Researcher: The target is the ribonuclease P protein component from Spirochaeta thermophila: MKRSLTKKERLARPKDIQRLFLEGRKVRVKGAGLTFIENGRDYCRILFVVPRSIKSKVERNRLKRVARECVRLQKDLLPPGYDLALILFPGDYLYEARMEQFRSLLKAAELVGEMDRIS

The starting binder is a nanobody: QVQLQESGGGLVQAGGSLRLSCAVSGITVSNAFMYWYRQAPGKQRELVAIIHPSGRIFYADSAKGRFTISRDNTKNTVYLQMDNLKPEDTAVYYCNAYVSGKNYWGQGTQVTVSS

In silico complex, binder last:
């Protein structure tokens, strides 16, 4: 099973990004935030956001890579049909903590099914 | 095994109503994201409505005010009540369930609205 983020899964058009931030719902956990809205499609589109306060190009690129990997490796947790913006705030977070931040955001957003009760 | 079976489609005159049903086995509908999609010939499949596990409901702009999604947890069934139907609502309507990283699709039911 391939875990990749394709070109169609990239949220890139300015009007779509504007709609997401103007009309979307926001949830936050320690170290990360998620803005999301239903997109009318049968797949998700994702934007990775880094705070403007982070000026270092190296650190900005690292945070985007970590965010992308957190979503890519856990793509099966995302229900279809959402535009999302994931923002990772700076901090001394290990990779596993970043993975958990994403899962906690999905739970806070009610974007998780309750399959654990069946198994 | 998980099965979704749509029913209730058919031919109806403009202004009429239809109620679609999606009978589900193998998963509990209240634990899943339940979707209605539709696809007209030569067009992209589009979202009509979502009911979330929490019960939160979303409607696409084309459906607002005319269509109602609901579920009956005792019958493990999801419905789409479609009122004031228009010729542009003509499409195959699909039920879809998403839970635990898996998508399950029904076979689709044809809705045809004559002018």
């Amino acid at each position: 099973m391939k875990r990749s983020l394709t070109k169609k899964e990239r949220l890139a058009r300015p009007k779509d990004i504007q709609r997401l931030f103007l009309e979307g719902r926001k949830v936050r956990v320690k170290g990360a935030g998620l803005t999301f809205i239903e997109n009318g499609r049968d797949y998700c589109r994702i934007l990775f956001v880094v705070p403007r306060s982070i000026k270092s190009k190296v650190e900005r690129n690292r945070l985007k890579r970590v965010a992308r990997e957190c979503v890519r490796l856990q793509k099966d947790l995302l229900p279809p049909g959402y535009d999302l913006a994931l923002i990772l705030f700076p901090g001394d977070y290990l990779y596993e903590a970043r993975m958990e931040q994403f899962r906690s955001l999905l739970k806070a957003a009610e974007l998780v099914g309750e399959m654990d009760r069946i198994s | 095994q998980v099965q979704l079976q749509e029913s209730g489609g058919g031919l109806v005159q403009a202004g009429g109503s239809l109620r679609l049903s999606c009978a589900v086995s193998g998963i509990t509908v209240s634990n899943a994201f339940m979707y209605w999609y539709r696809q007209a010939p030569g067009k992209q499949r589009e979202l009509v409505a979502i009911i979330h596990p929490s019960g939160r409901i979303f409607y696409a702009d084309s459906a607002k005010g005319r269509f109602t999604i609901s579920r009956d947890n005792t019958k493990n069934t999801v419905y789409l009540q479609m009122d004031n139907l228009k010729p542009e609502d003509t499409a195959v309507y699909y039920c879809n369930a998403y839970v635990s990283g898996k998508n399950y699709w029904g076979q689709g039911t044809q809705v045809t609205v004559s002018s």

Where do they meet?

Modeller: All structures and binding effects here are computed, not measured. Numbering is sequential along each chain, with no antibody scheme.

The binder's CDR1 and CDR3 loops meet two target stretches, Asp76 to Pro80 and Leu111 to Met115, which offer nonpolar side chains and accessible backbone. CDR2 faces target Arg25, Glu38 and Tyr82, while the framework meets the target loop from Gly40 to Asp42.

Researcher: What happens with Phe33→Tyr and Tyr98→Asn in the binder?

Modeller: Phe33 in CDR1 rests against target Pro79, Leu111 and Val112. Tyr98 in CDR3 covers target Leu78, Pro79 and Pro80 and hydrogen-bonds to the backbone of Asp76 and Leu78. The mutant shows a large predicted loss, so the starting design remains the incumbent, our best so far. No reliable binding arrangement emerges. A hydroxyl in a nonpolar patch or the missing ring at 98 could be responsible.

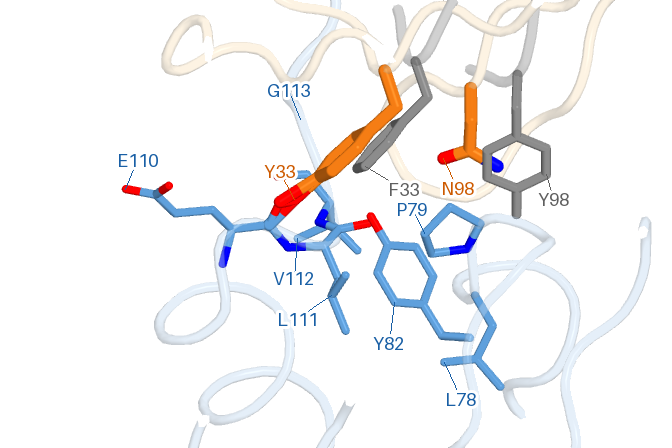
Phe33→Tyr and Tyr98→Asn near target Leu78, Pro79, Leu111 and Val112, with old side chains gray, new ones orange and target residues blue. Only one of the repeated predictions is pictured each time, with dashes for its possible hydrogen bonds; some don't hold up in repeat predictions, and the text doesn't count them.

Researcher: How about His52→Lys with Val99→Ile?

Modeller: His52 in CDR2 hydrogen-bonds to target Tyr82, and Val99 in CDR3 touches target Met115. Predicted binding is about the same, and neither change is kept. Lys52 forms a salt bridge with target Glu38 but approaches the positive Arg25, so attraction and repulsion may cancel. Ile99 reaches target Gly113 as well as Met115.

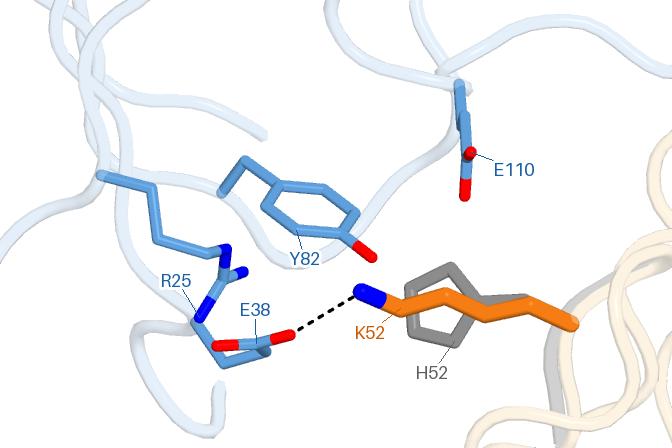
His52→Lys beside target Arg25, Glu38 and Tyr82.

Researcher: And Asn31→His with Tyr98→His?

Modeller: Asn31 in CDR1 only grazes target Gly113 and Glu114, while Tyr98 lies over the target's Leu78 and two prolines. The predicted effect is positive, and this mutant becomes the incumbent. His31 rests on target Glu114, with a hydrogen bond between their backbones. His98 keeps the ring contacts and now bonds to the backbone of target Leu77. Either new bond may contribute.

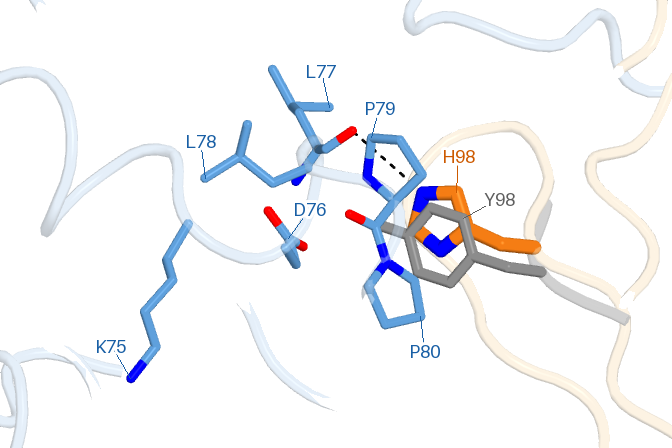
Tyr98→His along target Asp76 to Pro80.

Researcher: What do Phe33→Tyr and Phe58→Ser do?

Modeller: Phe33 occupies the nonpolar patch, and Phe58 in CDR2 leans on target Glu38. The pair is predicted to weaken binding greatly and is dropped. The binder has no dependable placement. Tyr33 is again a suspect, since burying an unpaired hydroxyl is costly, though losing the ring at 58 may also matter.

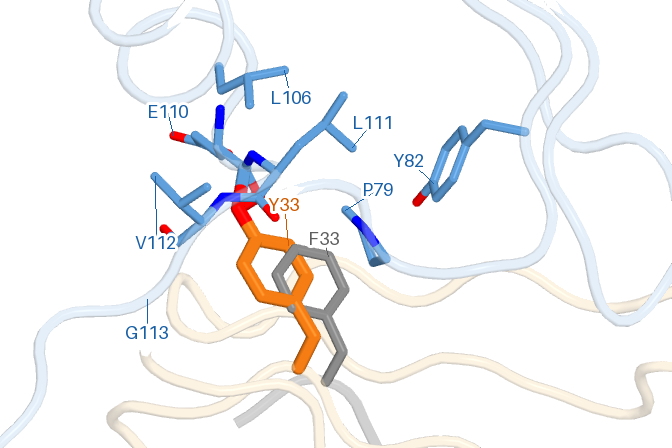
Phe33→Tyr among target Pro79, Leu111 and Val112.

Researcher: What about Val99→Leu with Tyr104→His?

Modeller: In the incumbent, Val99 touches target Gly113, and Tyr104 in CDR3 has no stable partner. The predicted effect is neutral, so the incumbent stays. Leu99 adds contact with target Met115, while His104 remains unengaged. Reaching Met115 apparently does not guarantee a benefit.

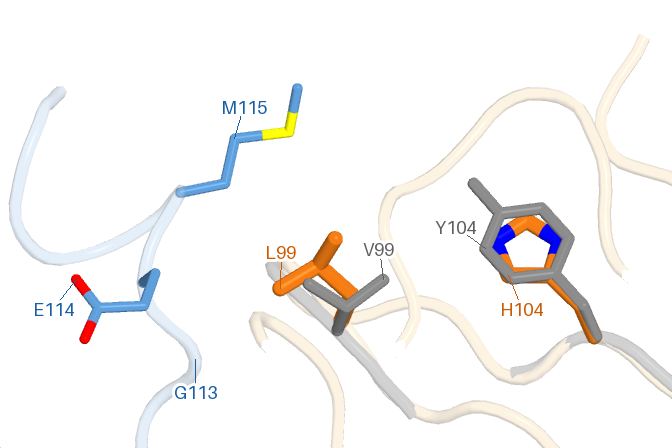
Val99→Leu and Tyr104→His with target Gly113, Glu114 and Met115.

Researcher: And His31→Asn with His98→Phe?

Modeller: His31 bonds to the backbone of target Glu114, and His98 to that of target Leu77. Predicted binding is essentially unchanged, and the mutant is set aside. Asn31 keeps the same contacts, as suits a bond made through the main chain. Phe98 still covers target Leu78 to Pro80 but cannot donate the hydrogen bond, and binder Val99 leaves target Gly113. Ring packing may suffice here, or the changes may offset each other.

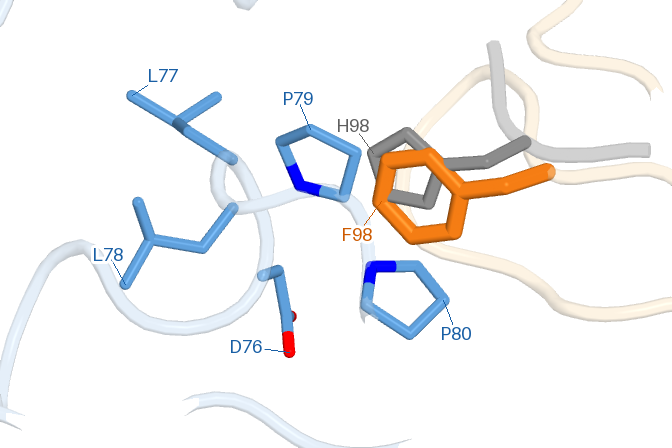
His98→Phe beside target Leu77, Leu78, Pro79 and Pro80.

Researcher: How do Phe33→Leu and Val99→Ile fare?

Modeller: Phe33 sits against target Pro79, Leu111 and Val112, and Val99 against Gly113. There is a predicted gain, and both changes carry forward. Leu33 keeps the same partners, while Ile99 spans target Gly113 to Met115. Binder Tyr37, Ser54 and Ser100 gain hydrogen bonds to the target's Arg41 backbone, Glu110 and Gly113 backbone, respectively, although binder His31 loses its packing against Glu114. Since Ile99 was earlier part of a neutral pair, the smaller Leu33 may be what lets the binder settle.

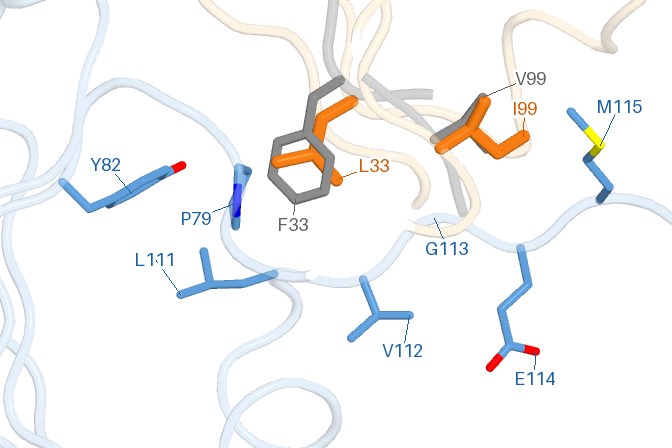
Phe33→Leu and Val99→Ile with target Pro79 and Leu111 to Met115.

Researcher: What comes of Ile27→Met with His52→Lys?

Modeller: Ile27 in CDR1 contacts target Met115, and His52 bonds to target Tyr82. The pair is predicted to strengthen binding, giving a new incumbent. Met27 only brushes Met115, Lys52 sits near the like charge of target Arg25, and binder Arg56 loses a salt bridge to target Glu38. These contacts do not explain the result.

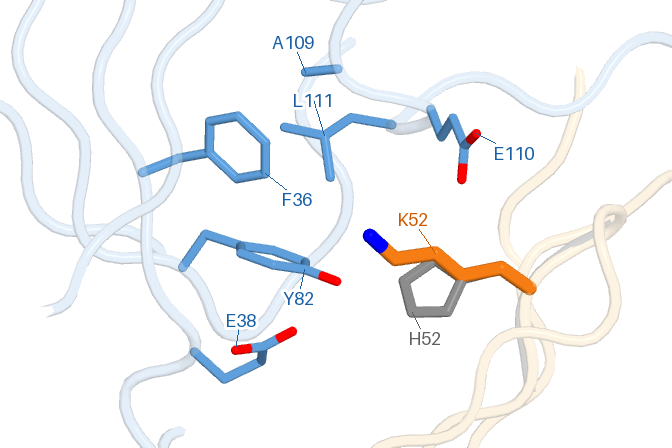
His52→Lys near target Glu38, Tyr82 and Glu110.

Researcher: And Tyr35→Ala with Gly101→Glu?

Modeller: Tyr35 in CDR1 lies against target Pro80 and bonds to its backbone. Gly101 in CDR3 skims target Asp76 and Leu77. The predicted effect is negative, and the incumbent stands. Ala35 makes no lasting contact, while Glu101 meets Leu77. Binder His98 shifts its packing from target Pro80 to Leu77, and binder Tyr37 trades target Arg41 for Pro80. Losing the tyrosine's hold is a plausible cause, as is placing an acid near Asp76.

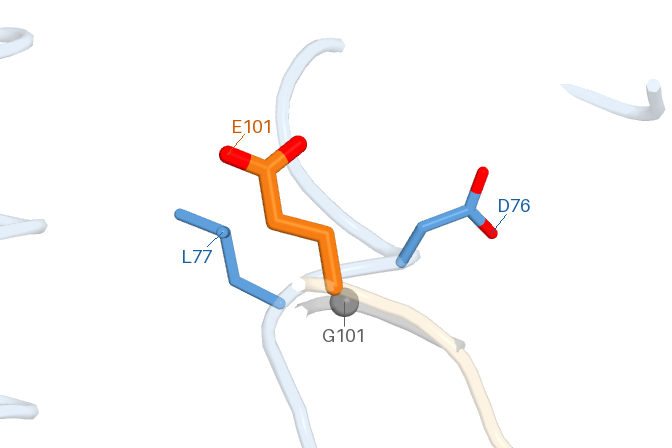
Gly101→Glu beside target Asp76 and Leu77.

Researcher: What about Leu33→Tyr with Ser100→Asn?

Modeller: Leu33 fills the nonpolar patch, and Ser100 in CDR3 bonds to the backbone of target Gly113 and Met115. The predicted loss is large, so neither is kept. As in the other Tyr33 mutants, the binder cannot be placed with confidence. That pattern suggests tyrosine fits poorly, although it never appears as a lone change.

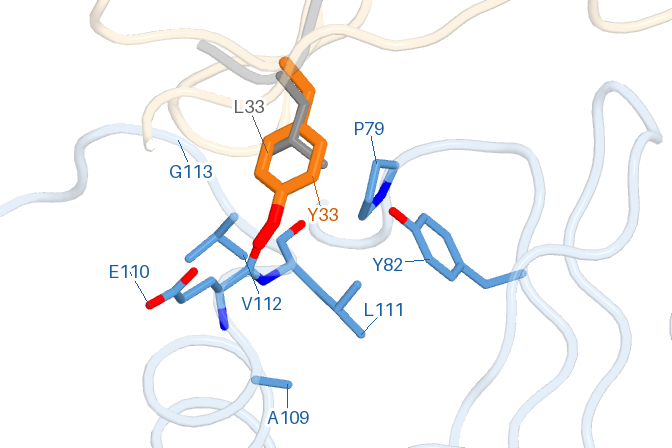
Leu33→Tyr among target Pro79, Tyr82, Leu111 and Val112.

Researcher: How about His31→Asn with Arg56→Gly?

Modeller: His31 has its backbone bond to target Glu114. Arg56 in CDR2 pairs with target Glu110 but lies close to Arg25. This mutant brings a predicted gain and becomes the incumbent. Asn31 keeps the backbone bond and adds a hydrogen bond to target Asp116, while Gly56 has no regular partner. The added bond, relief of repulsion, or both may outweigh the lost salt bridge.

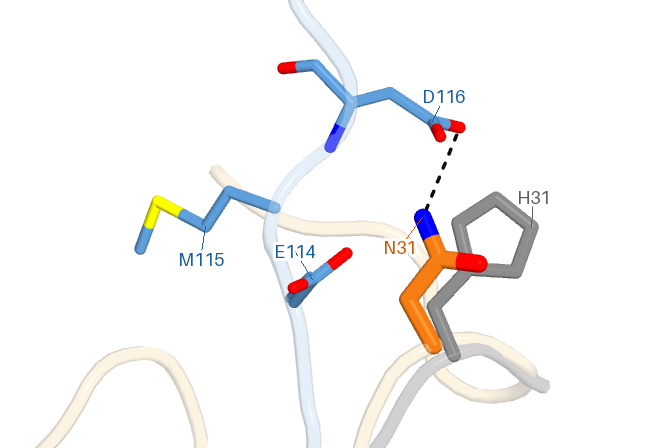
His31→Asn beside target Glu114, Met115 and Asp116.

Researcher: What do Gly101→Leu and Asn103→Gly do?

Modeller: Gly101 lightly touches target Asp76 and Leu77, and Asn103 in CDR3 rests on target Pro80. They are predicted to weaken binding sharply and are discarded. There is no trustworthy structure to read contacts from, but moving a glycine within CDR3 could alter the loop's shape.

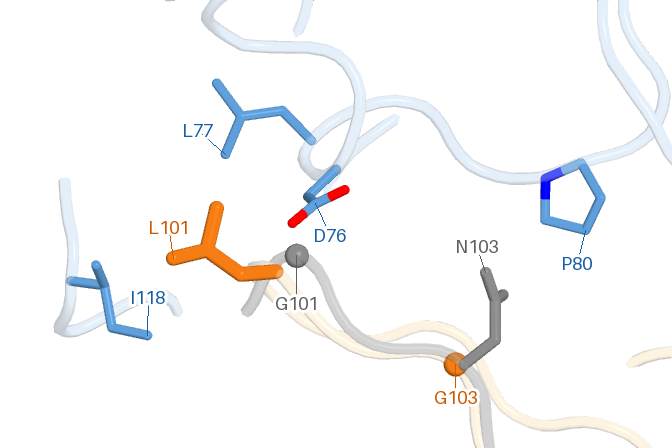
Gly101→Leu and Asn103→Gly with target Asp76, Leu77 and Pro80.

Researcher: And Leu33→Ile with Tyr104→Val?

Modeller: Leu33 touches target Pro79, Leu111 and Val112, and Tyr104 by now lies against target Met115. The predicted effect is strongly negative, leaving the incumbent in place. Ile33 misses Pro79, and Val104 loses its hold. Some contacts form elsewhere, but binder Tyr35 loses its bond to target Pro80, and binder Ile50 and Ile99 part from target Tyr82 and Met115, respectively. Isoleucine's branching near the backbone may suit the patch poorly, or the ring at 104 may now matter.

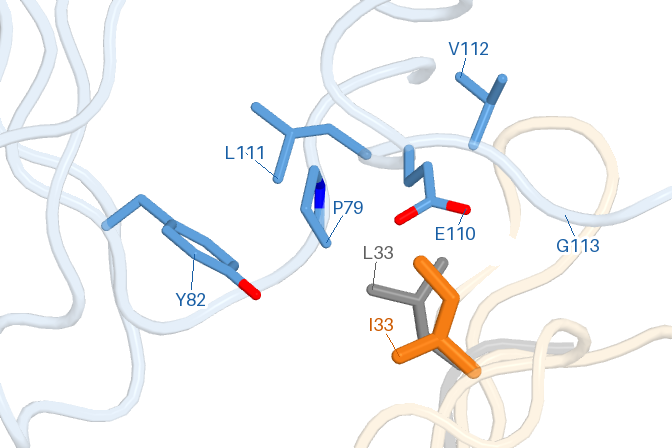
Leu33→Ile near target Pro79, Leu111 and Val112.

Researcher: What happens with His98→Phe and Ile99→Val?

Modeller: His98 bonds to the backbone of target Leu77 and covers Pro79 and Pro80. Ile99 runs along target Gly113 to Met115. A large predicted loss rules this mutant out. Phe98 touches target Leu77 through Pro80 without the hydrogen bond, Val99 keeps the same partners, and binder Ile50 leaves target Tyr82. The missing bond or smaller side chain at 99 may matter, but Phe98 with Val99 was tolerated earlier, so any cost seems to depend on the surrounding design.

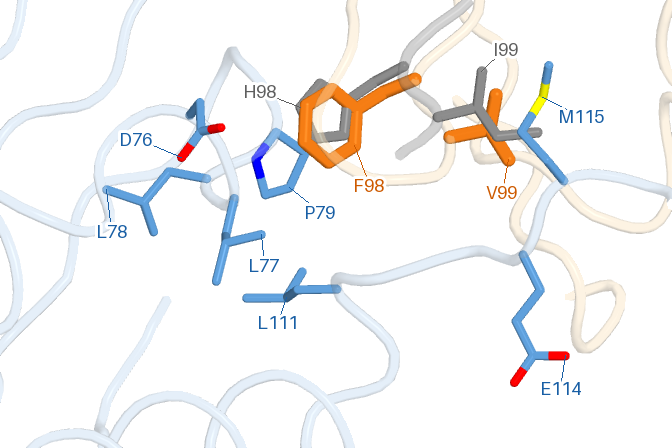
His98→Phe and Ile99→Val with target Leu77, Pro79, Glu114 and Met115.

Researcher: How about Leu33→Phe with Ile99→Phe?

Modeller: Leu33 sits in the nonpolar patch, and Ile99 beside target Gly113 to Met115. This pair is predicted to weaken binding greatly, and the incumbent holds. Phe33 retains the patch, but Phe99 finds no settled contact. Binder Ser54 and Ser100 lose their bonds to target Glu110 and Gly113, despite additions such as a salt bridge from binder Lys52 to target Glu38. The bulkier rings may disturb the fit.

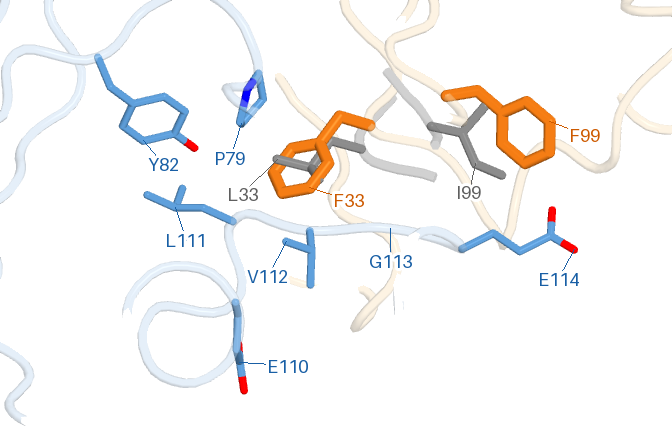
Leu33→Phe and Ile99→Phe with target Pro79 and Glu110 to Glu114.

Researcher: And Leu33→Phe with His98→Phe?

Modeller: Leu33 and His98 both touch target Pro79, with His98 also bonded to the Leu77 backbone. The predicted effect is strongly negative, and neither change is adopted. Phe33 keeps the patch and Phe98 covers target Leu77 to Pro80, but the Leu77 bond disappears. So do binder Asn31's bond to target Glu114 and the contacts of binder Ile50 and Ile99 with target Tyr82 and Gly113. Added nonpolar bulk seems a poor substitute for these interactions.

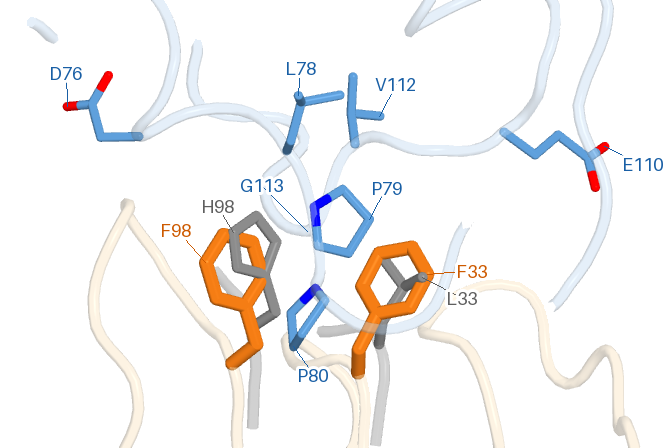
Leu33→Phe and His98→Phe with target Leu78, Pro79, Pro80 and Val112.

Researcher: Which design is best overall?

Modeller: The incumbent carrying Ile27→Met, Phe33→Leu, His52→Lys, Arg56→Gly, Tyr98→His and Val99→Ile, with Asn31 restored. It shows a large predicted gain over the start, and its interface is modelled with confidence. Its sequence is: QVQLQESGGGLVQAGGSLRLSCAVSGMTVSNALMYWYRQAPGKQRELVAIIKPSGGIFYADSAKGRFTISRDNTKNTVYLQMDNLKPEDTAVYYCNAHISGKNYWGQGTQVTVSS

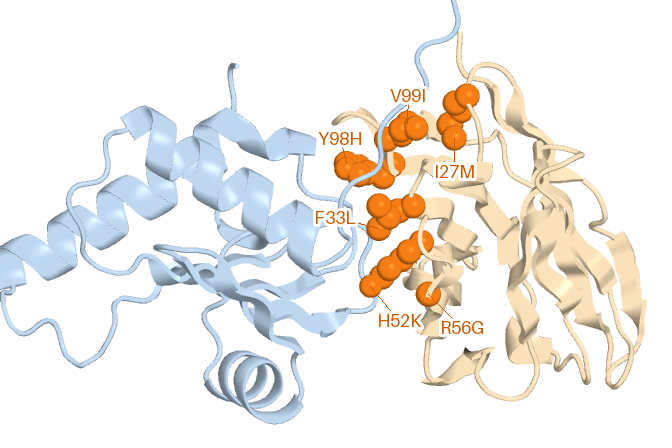
The whole final complex, with the target pale blue, the binder pale orange and side chains that differ from the start as orange spheres.

Researcher: What does this target want from a binder?

Modeller: The changes come in pairs, so single-position preferences are inferences. The predictions favor leucine at binder position 33, against target Pro79, Leu111 and Val112. They favor rings that also hydrogen-bond to backbone around the target's prolines, namely Tyr35 and His98. Along target Gly113 to Asp116, they favor aliphatic Ile99 for packing, with Ser100 and Asn31 supplying hydrogen bonds. The best design also keeps framework Tyr37, Arg45 and Leu47 on the target's Gly40 to Asp42 loop, and Ile50, Ser54 and Phe58 on target Tyr82, Glu110 and Glu38. Charge near target Arg25 is less clear, since gains accompany both adding Lys52 and removing Arg56.

The predictions argue most consistently against tyrosine at 33. In the refined interface, they also disfavor mutants with isoleucine or phenylalanine there, phenylalanine at 98 or 99, alanine at 35, or a larger residue in place of Gly101.